# A nanobody against the helical face of an HPt domain

The site on this HPt domain-containing protein from Thermodesulfobacteriota poses a problem of mixed chemistry. Its helices set aromatic and aliphatic side chains beside polar and charged ones, so a binder has to cover greasy surface while accommodating groups that would otherwise bond to water. Every structure and outcome here is computed, and no binding has been measured.

Target sequence: MTDLSLSDRVEIHVRDFYQLPVEKVAVMLPTFLAVLKNHLNDLETALDGGDLIGIGRVGHTLKGALLNLGLAEIAEIAASIEREGKLGGENFDFTEAVSRLKVELQEIL

Starting nanobody: QVQLVESGGALVQPGGSLRLSCAASGFDLGGLGTRWYRQAPGKEREWVAGMAYFFSFTSYEDSVKGRFTISRDDARNTVYLQMNSLKPEDTAVYYCNVPYRRDYWGQGTQVTVSS

A model of the two together, with the target as the first chain:
């Protein structure tokens, strides 16, 4: 079965990794997602400001948060943003990468 | 290379305290979740505590709740397990675990609680 929703994947990961009852995950998950959304907003702010160091730092933060939610493949987008922000970003389309993150996460944000 | 190294295990008397360390190298802990497990002789490895750092959340196995505290020092890239009011049943090898691309485990550190 390859049709687990993104929301289901996150719930299962959080439950299993932190050994929580299902009902507790349901109560806490909206808080986790709100934190993720705030970090995505911070990334957009850094992008709008042209702050490559800031973009890299927020990319690092998003990578960690996405890994914490069990979203390793989506975290690779954030990892690219982190890396390219630290390296100066030549030939890297940050706007496109941030847009892909937003699309990948829209089901849960 | 990604590495986790546990330290701080020792022989202590019942009622004593220890702080275990789990130092990460080859990557930044960042927002990654961290867990502690333990394995007593002849038993299966059991979950002890978990921390979702970016979400300001910790959870503990019932038998250690109130006695153990998981924490983190970003400057040292290290996770800690503060263990207070230690009991003989806390005797085990303690492991830290981090899900960086795959589950990484340290080598373990021995805690022995005995008079």
């Amino acid at each position: 079965m390859t049709d687990l929703s993104l929301s289901d994947r996150v719930e299962i990961h959080v439950r299993d990794f932190y050994q929580l009852p299902v009902e507790k995950v349901a109560v806490m998950l909206p808080t986790f997602l709100a934190v993720l959304k705030n970090h995505l907003n911070d990334l957009e702010t850094a992008l709008d400001g042209g702050d490559l160091i800031g973009i890299g730092r927020v990319g690092h933060t998003l990578k960690g948060a996405l890994l914490n939610l069990g979203l390793a493949e989506i975290a690779e987008i954030a990892a690219s943003i982190e890396r390219e922000g630290k390296l100066g970003g030549e030939n890297f389309d940050f706007t496109e990468a941030v847009s892909r993150l937003k699309v990948e996460l829209q089901e849960i944000l | 290379q990604v590495q986790l190294v546990e330290s701080g295990g020792a022989l202590v008397q019942p009622g004593g305290s220890l702080r275990l360390s789990c130092a990460a190298s080859g990557f930044d802990l960042g927002g990654l979740g961290t867990r502690w497990y333990r394995q007593a002789p002849g038993k299966e490895r059991e979950w002890v505590a978990g921390m979702a750092y970016f979400f300001s959340f910790t959870s503990y196995e019932d038998s250690v709740k109130g006695r153990f505290t998981i924490s983190r020092d970003d400057a040292r890239n290290t996770v800690y397990l503060q263990m207070n009011s230690l009991k003989p049943e806390d005797t085990a090898v303690y492991y830290c675990n981090v899900p960086y691309r795959r589950d990484y485990w340290g080598q373990g550190t021995q805690v022995t609680v005995s008079s």

Numbering runs sequentially along each chain, without an antibody scheme. At the start, the nanobody's CDR2 lies across target residues including Y18, M28, F32 and A65, CDR1 reaches L67 and N68, and CDR3 meets F17 and E76.

## Around target F17, Y18 and E76

The first variant combines D28Y and T34M in CDR1 with G50V and M51F in CDR2, and is predicted to be neutral. V50 gains contact with target F17 and Y18, but binder S59 loses its hydrogen bond to the Y18 backbone, and the other new side chains hardly engage. Gain and loss may cancel. The starting design remains the running best.

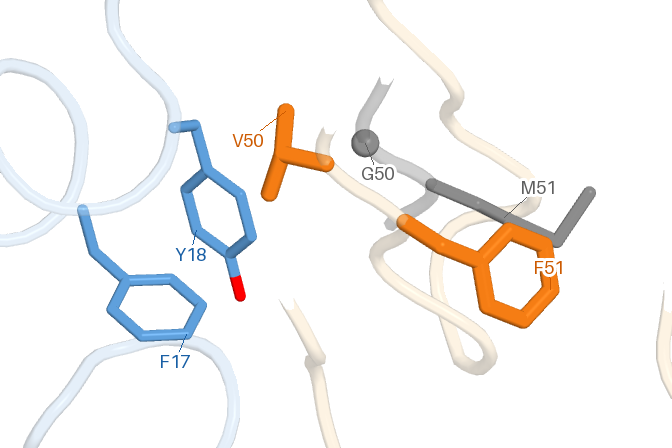
G50V and M51F beside target F17 and Y18, with old side chains gray, new ones orange and target residues blue. Throughout, dashed lines are the polar contacts of just the one model drawn; the discussion ignores those that don't recur across predictions.

R101F, in CDR3, is predicted to boost binding and is carried forward. The arginine's salt bridge to target E76 goes, the phenylalanine finds no steady partner, and binder F57 leaves target Y18. These contacts do not explain the gain.

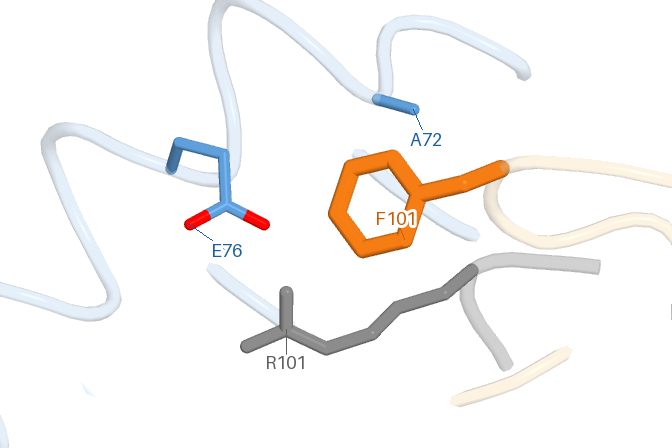
R101F near target A72 and E76.

In CDR1, R35W is predicted to be strongly deleterious. The arginine lies against target F17, whereas the tryptophan variant cannot be placed reliably on the target. A rigid indole may not fit where a flexible chain does.

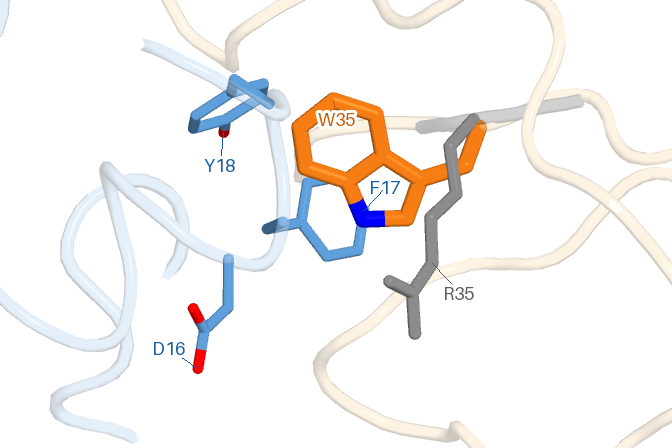
R35W, laid onto the earlier design's pose, near target D16, F17 and Y18.

The CDR2 substitution A52S is predicted to boost binding greatly and joins the running best. Serine touches target Y18 as alanine did, and the gains appear elsewhere: binder F57 recovers Y18, P99 reaches target L67, and F101 meets target K63. The small hydroxyl seems to help the whole interface settle.

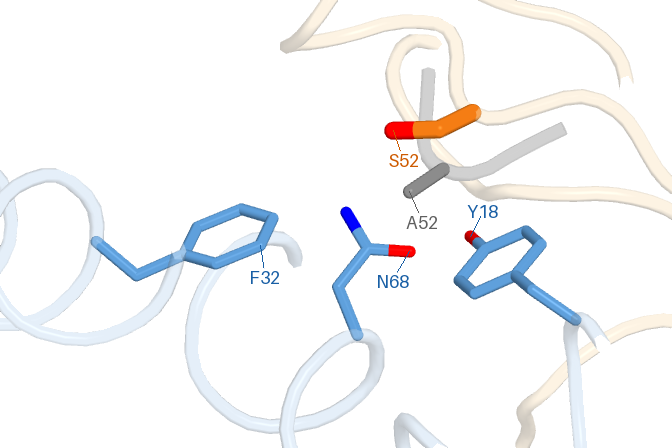
A52S with target Y18, F32 and N68.

## The aromatic residues of CDR2 and CDR3

F57D is predicted to diminish binding sharply. This CDR2 ring rests among target Y18, L20 and M28, and with aspartate no dependable complex emerges. A carboxylate would probably shed water there with little to compensate.

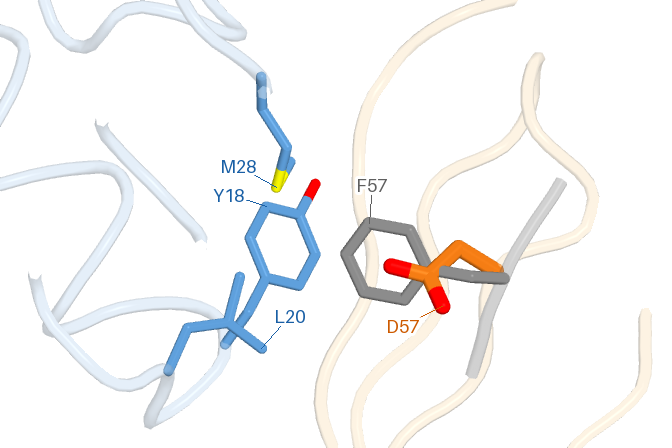
F57D, laid onto the earlier design's pose, beside target Y18, L20 and M28.

Pairing F55M in CDR2 with F101Q in CDR3 is predicted to be highly deleterious. In the running best, F55 contacts target M28 and F32, while F101 spans target K63, L67, A72, A75 and E76. The variant's placement is uncertain, plausibly because flexible chains replace both rings, though neither substitution can be singled out.

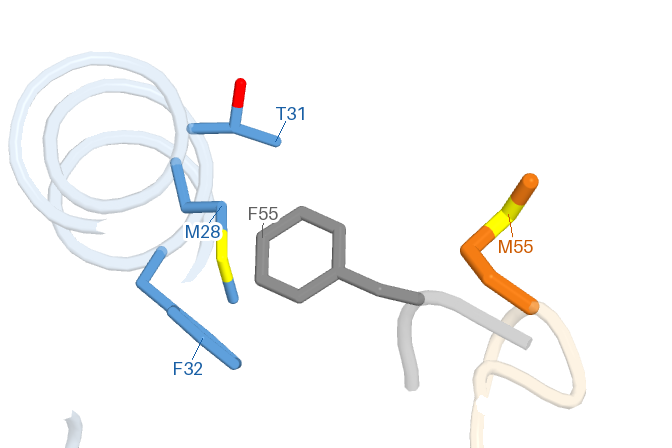
F55M, laid onto the earlier design's pose, near target M28, T31 and F32.

Across all three loops, L32F, F55N, P99R and F101Y together are predicted to diminish binding severely. Besides altering those same two rings, they replace L32, which lies against target G64 and L67, and P99, which meets target F17, L67 and N68. No reliable binding mode remains. Added polarity at largely nonpolar contacts is one possible cause.

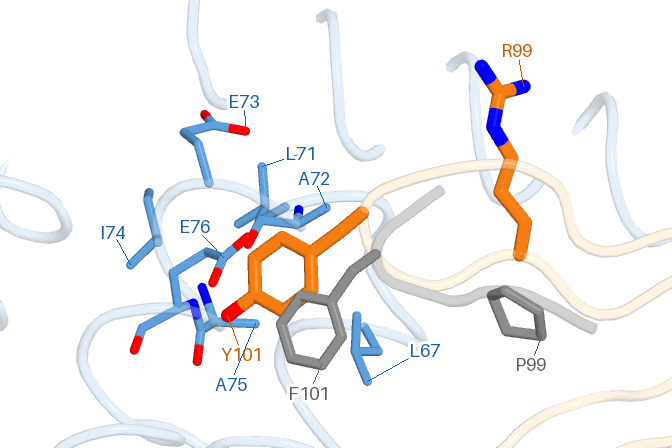
F101Y and P99R, laid onto the earlier design's pose, near target L67, A72, A75 and E76.

For F54Y and F55Q in CDR2 with P99S and F101W in CDR3, the predicted effect is strongly deleterious. F54 had been touching target F32 and V35, so all four substitutions alter existing contacts. The resulting complex is too uncertain to show what replaces them.

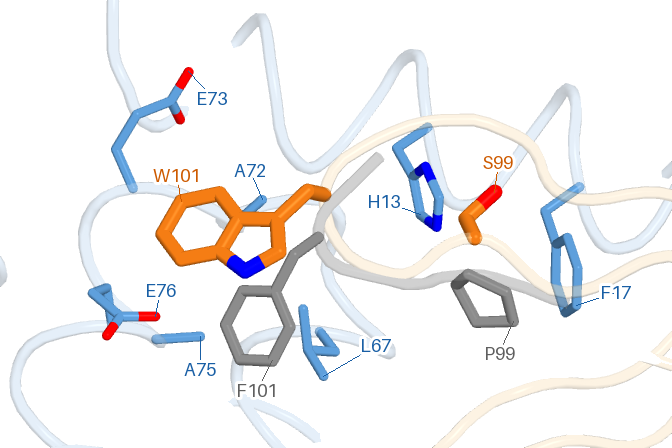
F101W and P99S with target F17, L67, A72 and E76.

## Around target L67 and F17

Y100D, in CDR3, is predicted to diminish binding greatly. The tyrosine leans on target L67, which aspartate only grazes, and neighbouring binder F101 loses target K63 and A75. In this version of the loop, the ring may both cover the leucine and position its neighbour.

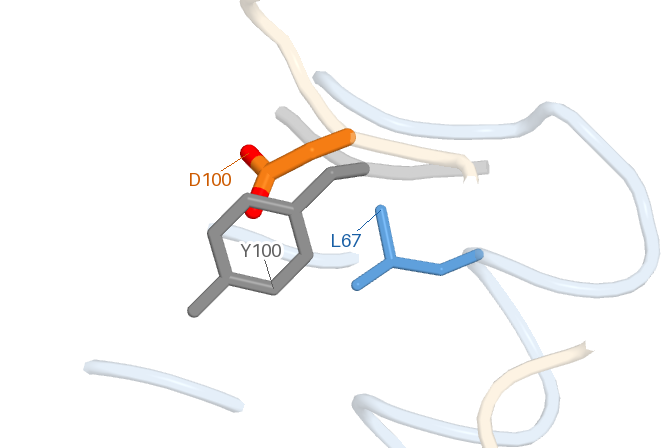
Y100D beside target L67.

The CDR1 substitution L32N is predicted to be deleterious. Leucine covers target G64 and L67, while asparagine merely brushes L67 and N68. Binder S52 gains a hydrogen bond to N68, but F101 loses target A72, and the lost nonpolar contact apparently weighs more.

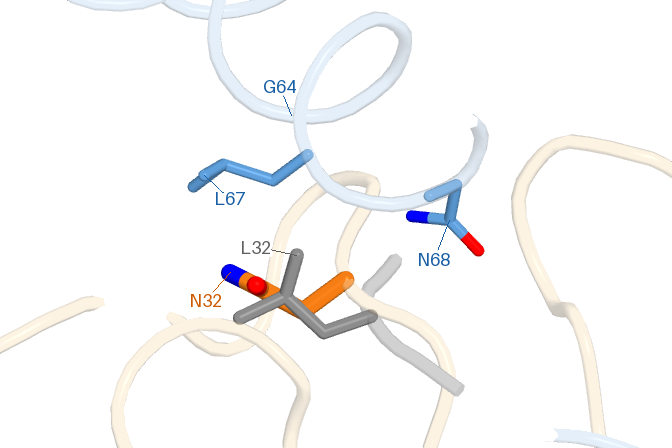
L32N with target G64, L67 and N68.

At the base of CDR3, V98M is predicted to diminish binding. Both side chains only skim target F17, so the contacts offer no explanation.

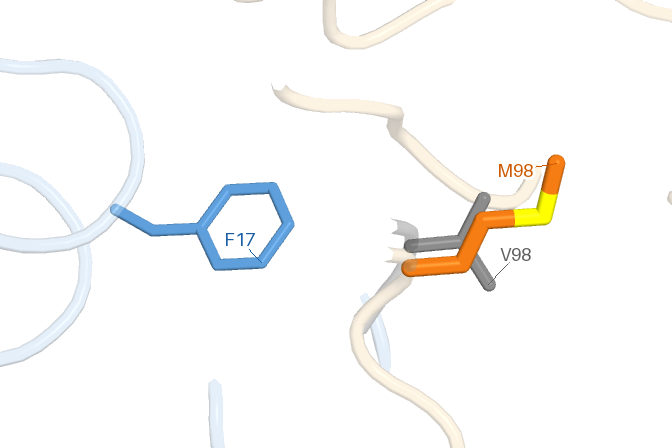
V98M near target F17.

F101W alone is predicted to be severely deleterious. Of the phenylalanine's broad footprint on target K63, L67, A72, A75 and E76, tryptophan keeps only A72. This patch seems to select for ring size and shape as well as hydrophobicity.

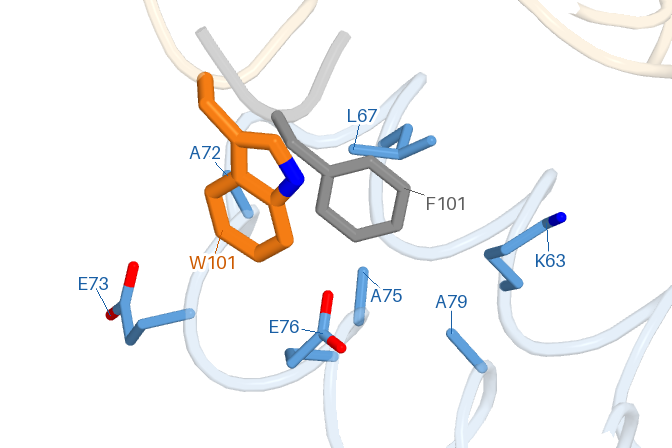
F101W among target K63, L67, A72, A75 and E76.

## Along the target helix from H60 to N68, and its flanks

Together, F54V in CDR2 and P99L in CDR3 are predicted to be beneficial, and both are kept. Position 54 shifts from target F32 and V35 to A65 and N68, while L99 retains only target F17. Binder D28 now hydrogen-bonds to target H60, and S52 to N68, although the bonds from binder G33 to N68 and W47 to the F17 backbone disappear. The loops appear to reseat, but the credit cannot be divided between the substitutions.

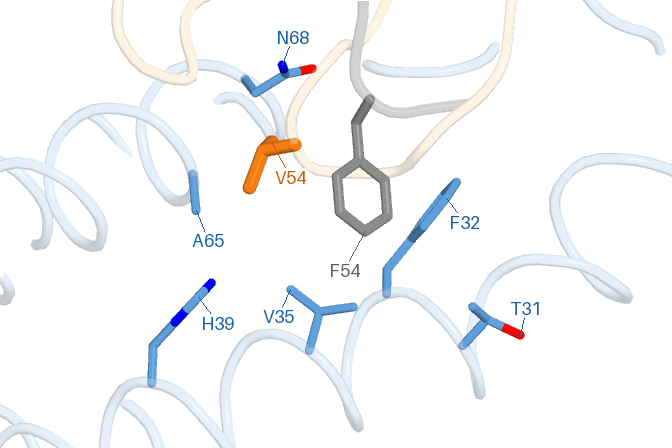
F54V with target F32, V35, A65 and N68.

G50V, now on its own, is predicted to diminish binding sharply. Valine again contacts target F17 and Y18, where glycine scarcely reaches Y18, and the G33 bond returns. However, framework W47 loses Y18, binder V54 loses target N68, and the D28 bond to H60 breaks. The added bulk may displace its neighbours, a cost perhaps absent or masked in the first variant's different setting.

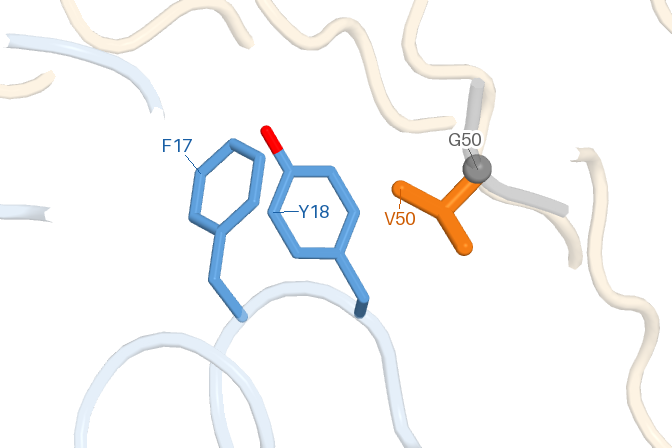
G50V beside target F17 and Y18.

With V54N, the predicted effect is highly deleterious. Asparagine keeps target A65 but gives up N68. Binder G31 and D28 lose their hydrogen bonds to target N68 and H60, and F55 leaves A65. Since both phenylalanine and valine have served here, the amide's polarity is a likely cause.

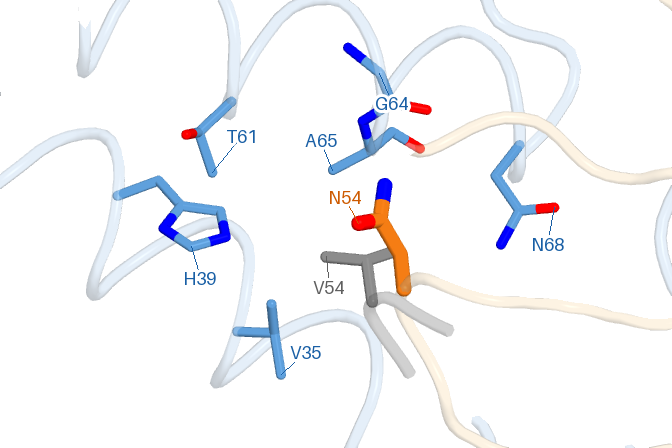
V54N near target T61, G64, A65 and N68.

F101R, which restores the starting residue, is predicted to diminish binding. The salt bridge to target E76 returns at the expense of the ring's broad contact, while binder D28 leaves target H60 and Y100 loses a hydrogen bond to target K63. One ion pair seems worth less here than a well-seated ring.

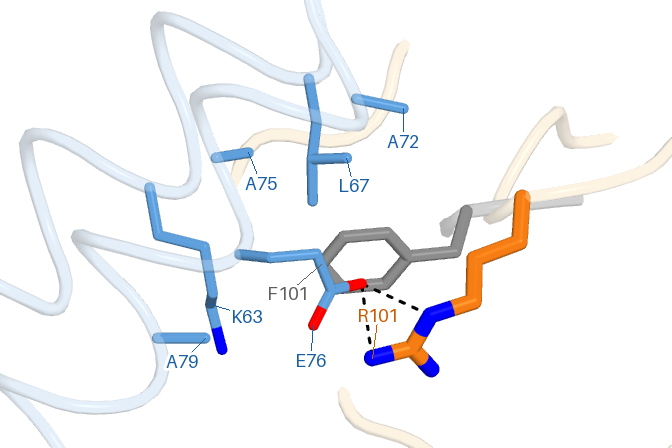
F101R among target K63, L67, A72, A75 and E76.

Combining G30Y and G33P in CDR1 with L99Y and Y100D in CDR3 is predicted to boost binding, and all four are kept. Where the glycines made only glancing contact, Y30 lies against target H60 and T61, with a backbone hydrogen bond to H60, and P33 meets target F17, L67 and N68. Y99 keeps F17 and adds L67. D100 trades the tyrosine's contacts with target K63 and L67 for a salt bridge to K63.

Elsewhere, binder F101 reaches target A79 and D28 now bonds to H60 through its backbone, while binder L32 loses L67 and V54 loses N68. Y100D alone was predicted to be very costly in an earlier background. Here P33 and Y99 may take over covering L67, though the aspartate's own contribution is not isolated.

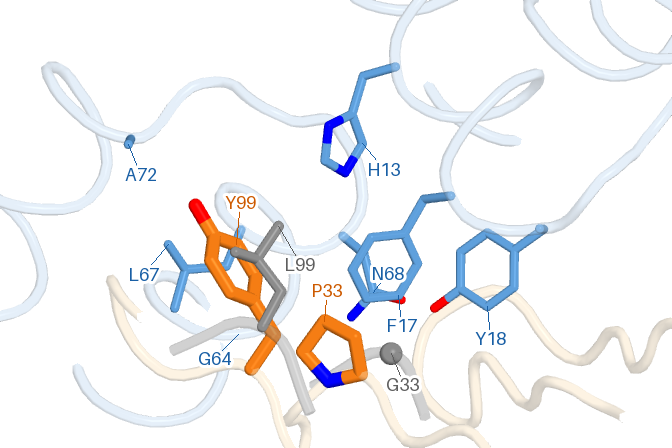
G33P and L99Y with target F17, Y18, L67 and N68.

## The whole interface

The best design overall carries G30Y, G33P, A52S, F54V, P99Y, Y100D and R101F. It is predicted to bind far better than the start, with a confidently modelled interface.

Final nanobody: QVQLVESGGALVQPGGSLRLSCAASGFDLYGLPTRWYRQAPGKEREWVAGMSYVFSFTSYEDSVKGRFTISRDDARNTVYLQMNSLKPEDTAVYYCNVYDFRDYWGQGTQVTVSS

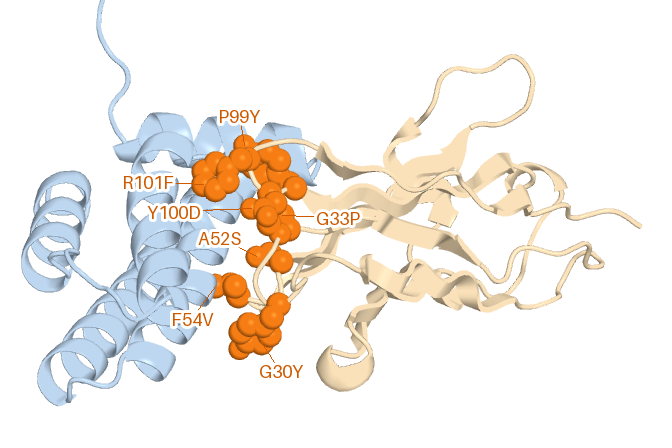
The whole final complex, with the target pale blue, the binder pale orange and side chains that differ from the start as orange spheres.

The predictions favor phenylalanine at binder position 57, against target Y18, L20, M28 and F32, and at 101, across the patch between target K63 and A79. Binder F55 also makes broad nonpolar contact, although it was only ever replaced alongside other residues. Nearby, CDR2 does best with glycine at 50, serine at 52 and a nonpolar residue such as valine at 54. Binder Y30, P33, Y99 and D100 are favored as a set, covering target H60, F17 and L67 and pairing with K63, while hydrogen bonds engage target Y18, H60 and N68.

The same predictions argue against aspartate at binder position 57, asparagine at 32 or 54, extra bulk at 35, 50 or 98, and tryptophan or arginine at 101. Aspartate at 100 looks acceptable only with supporting changes around it.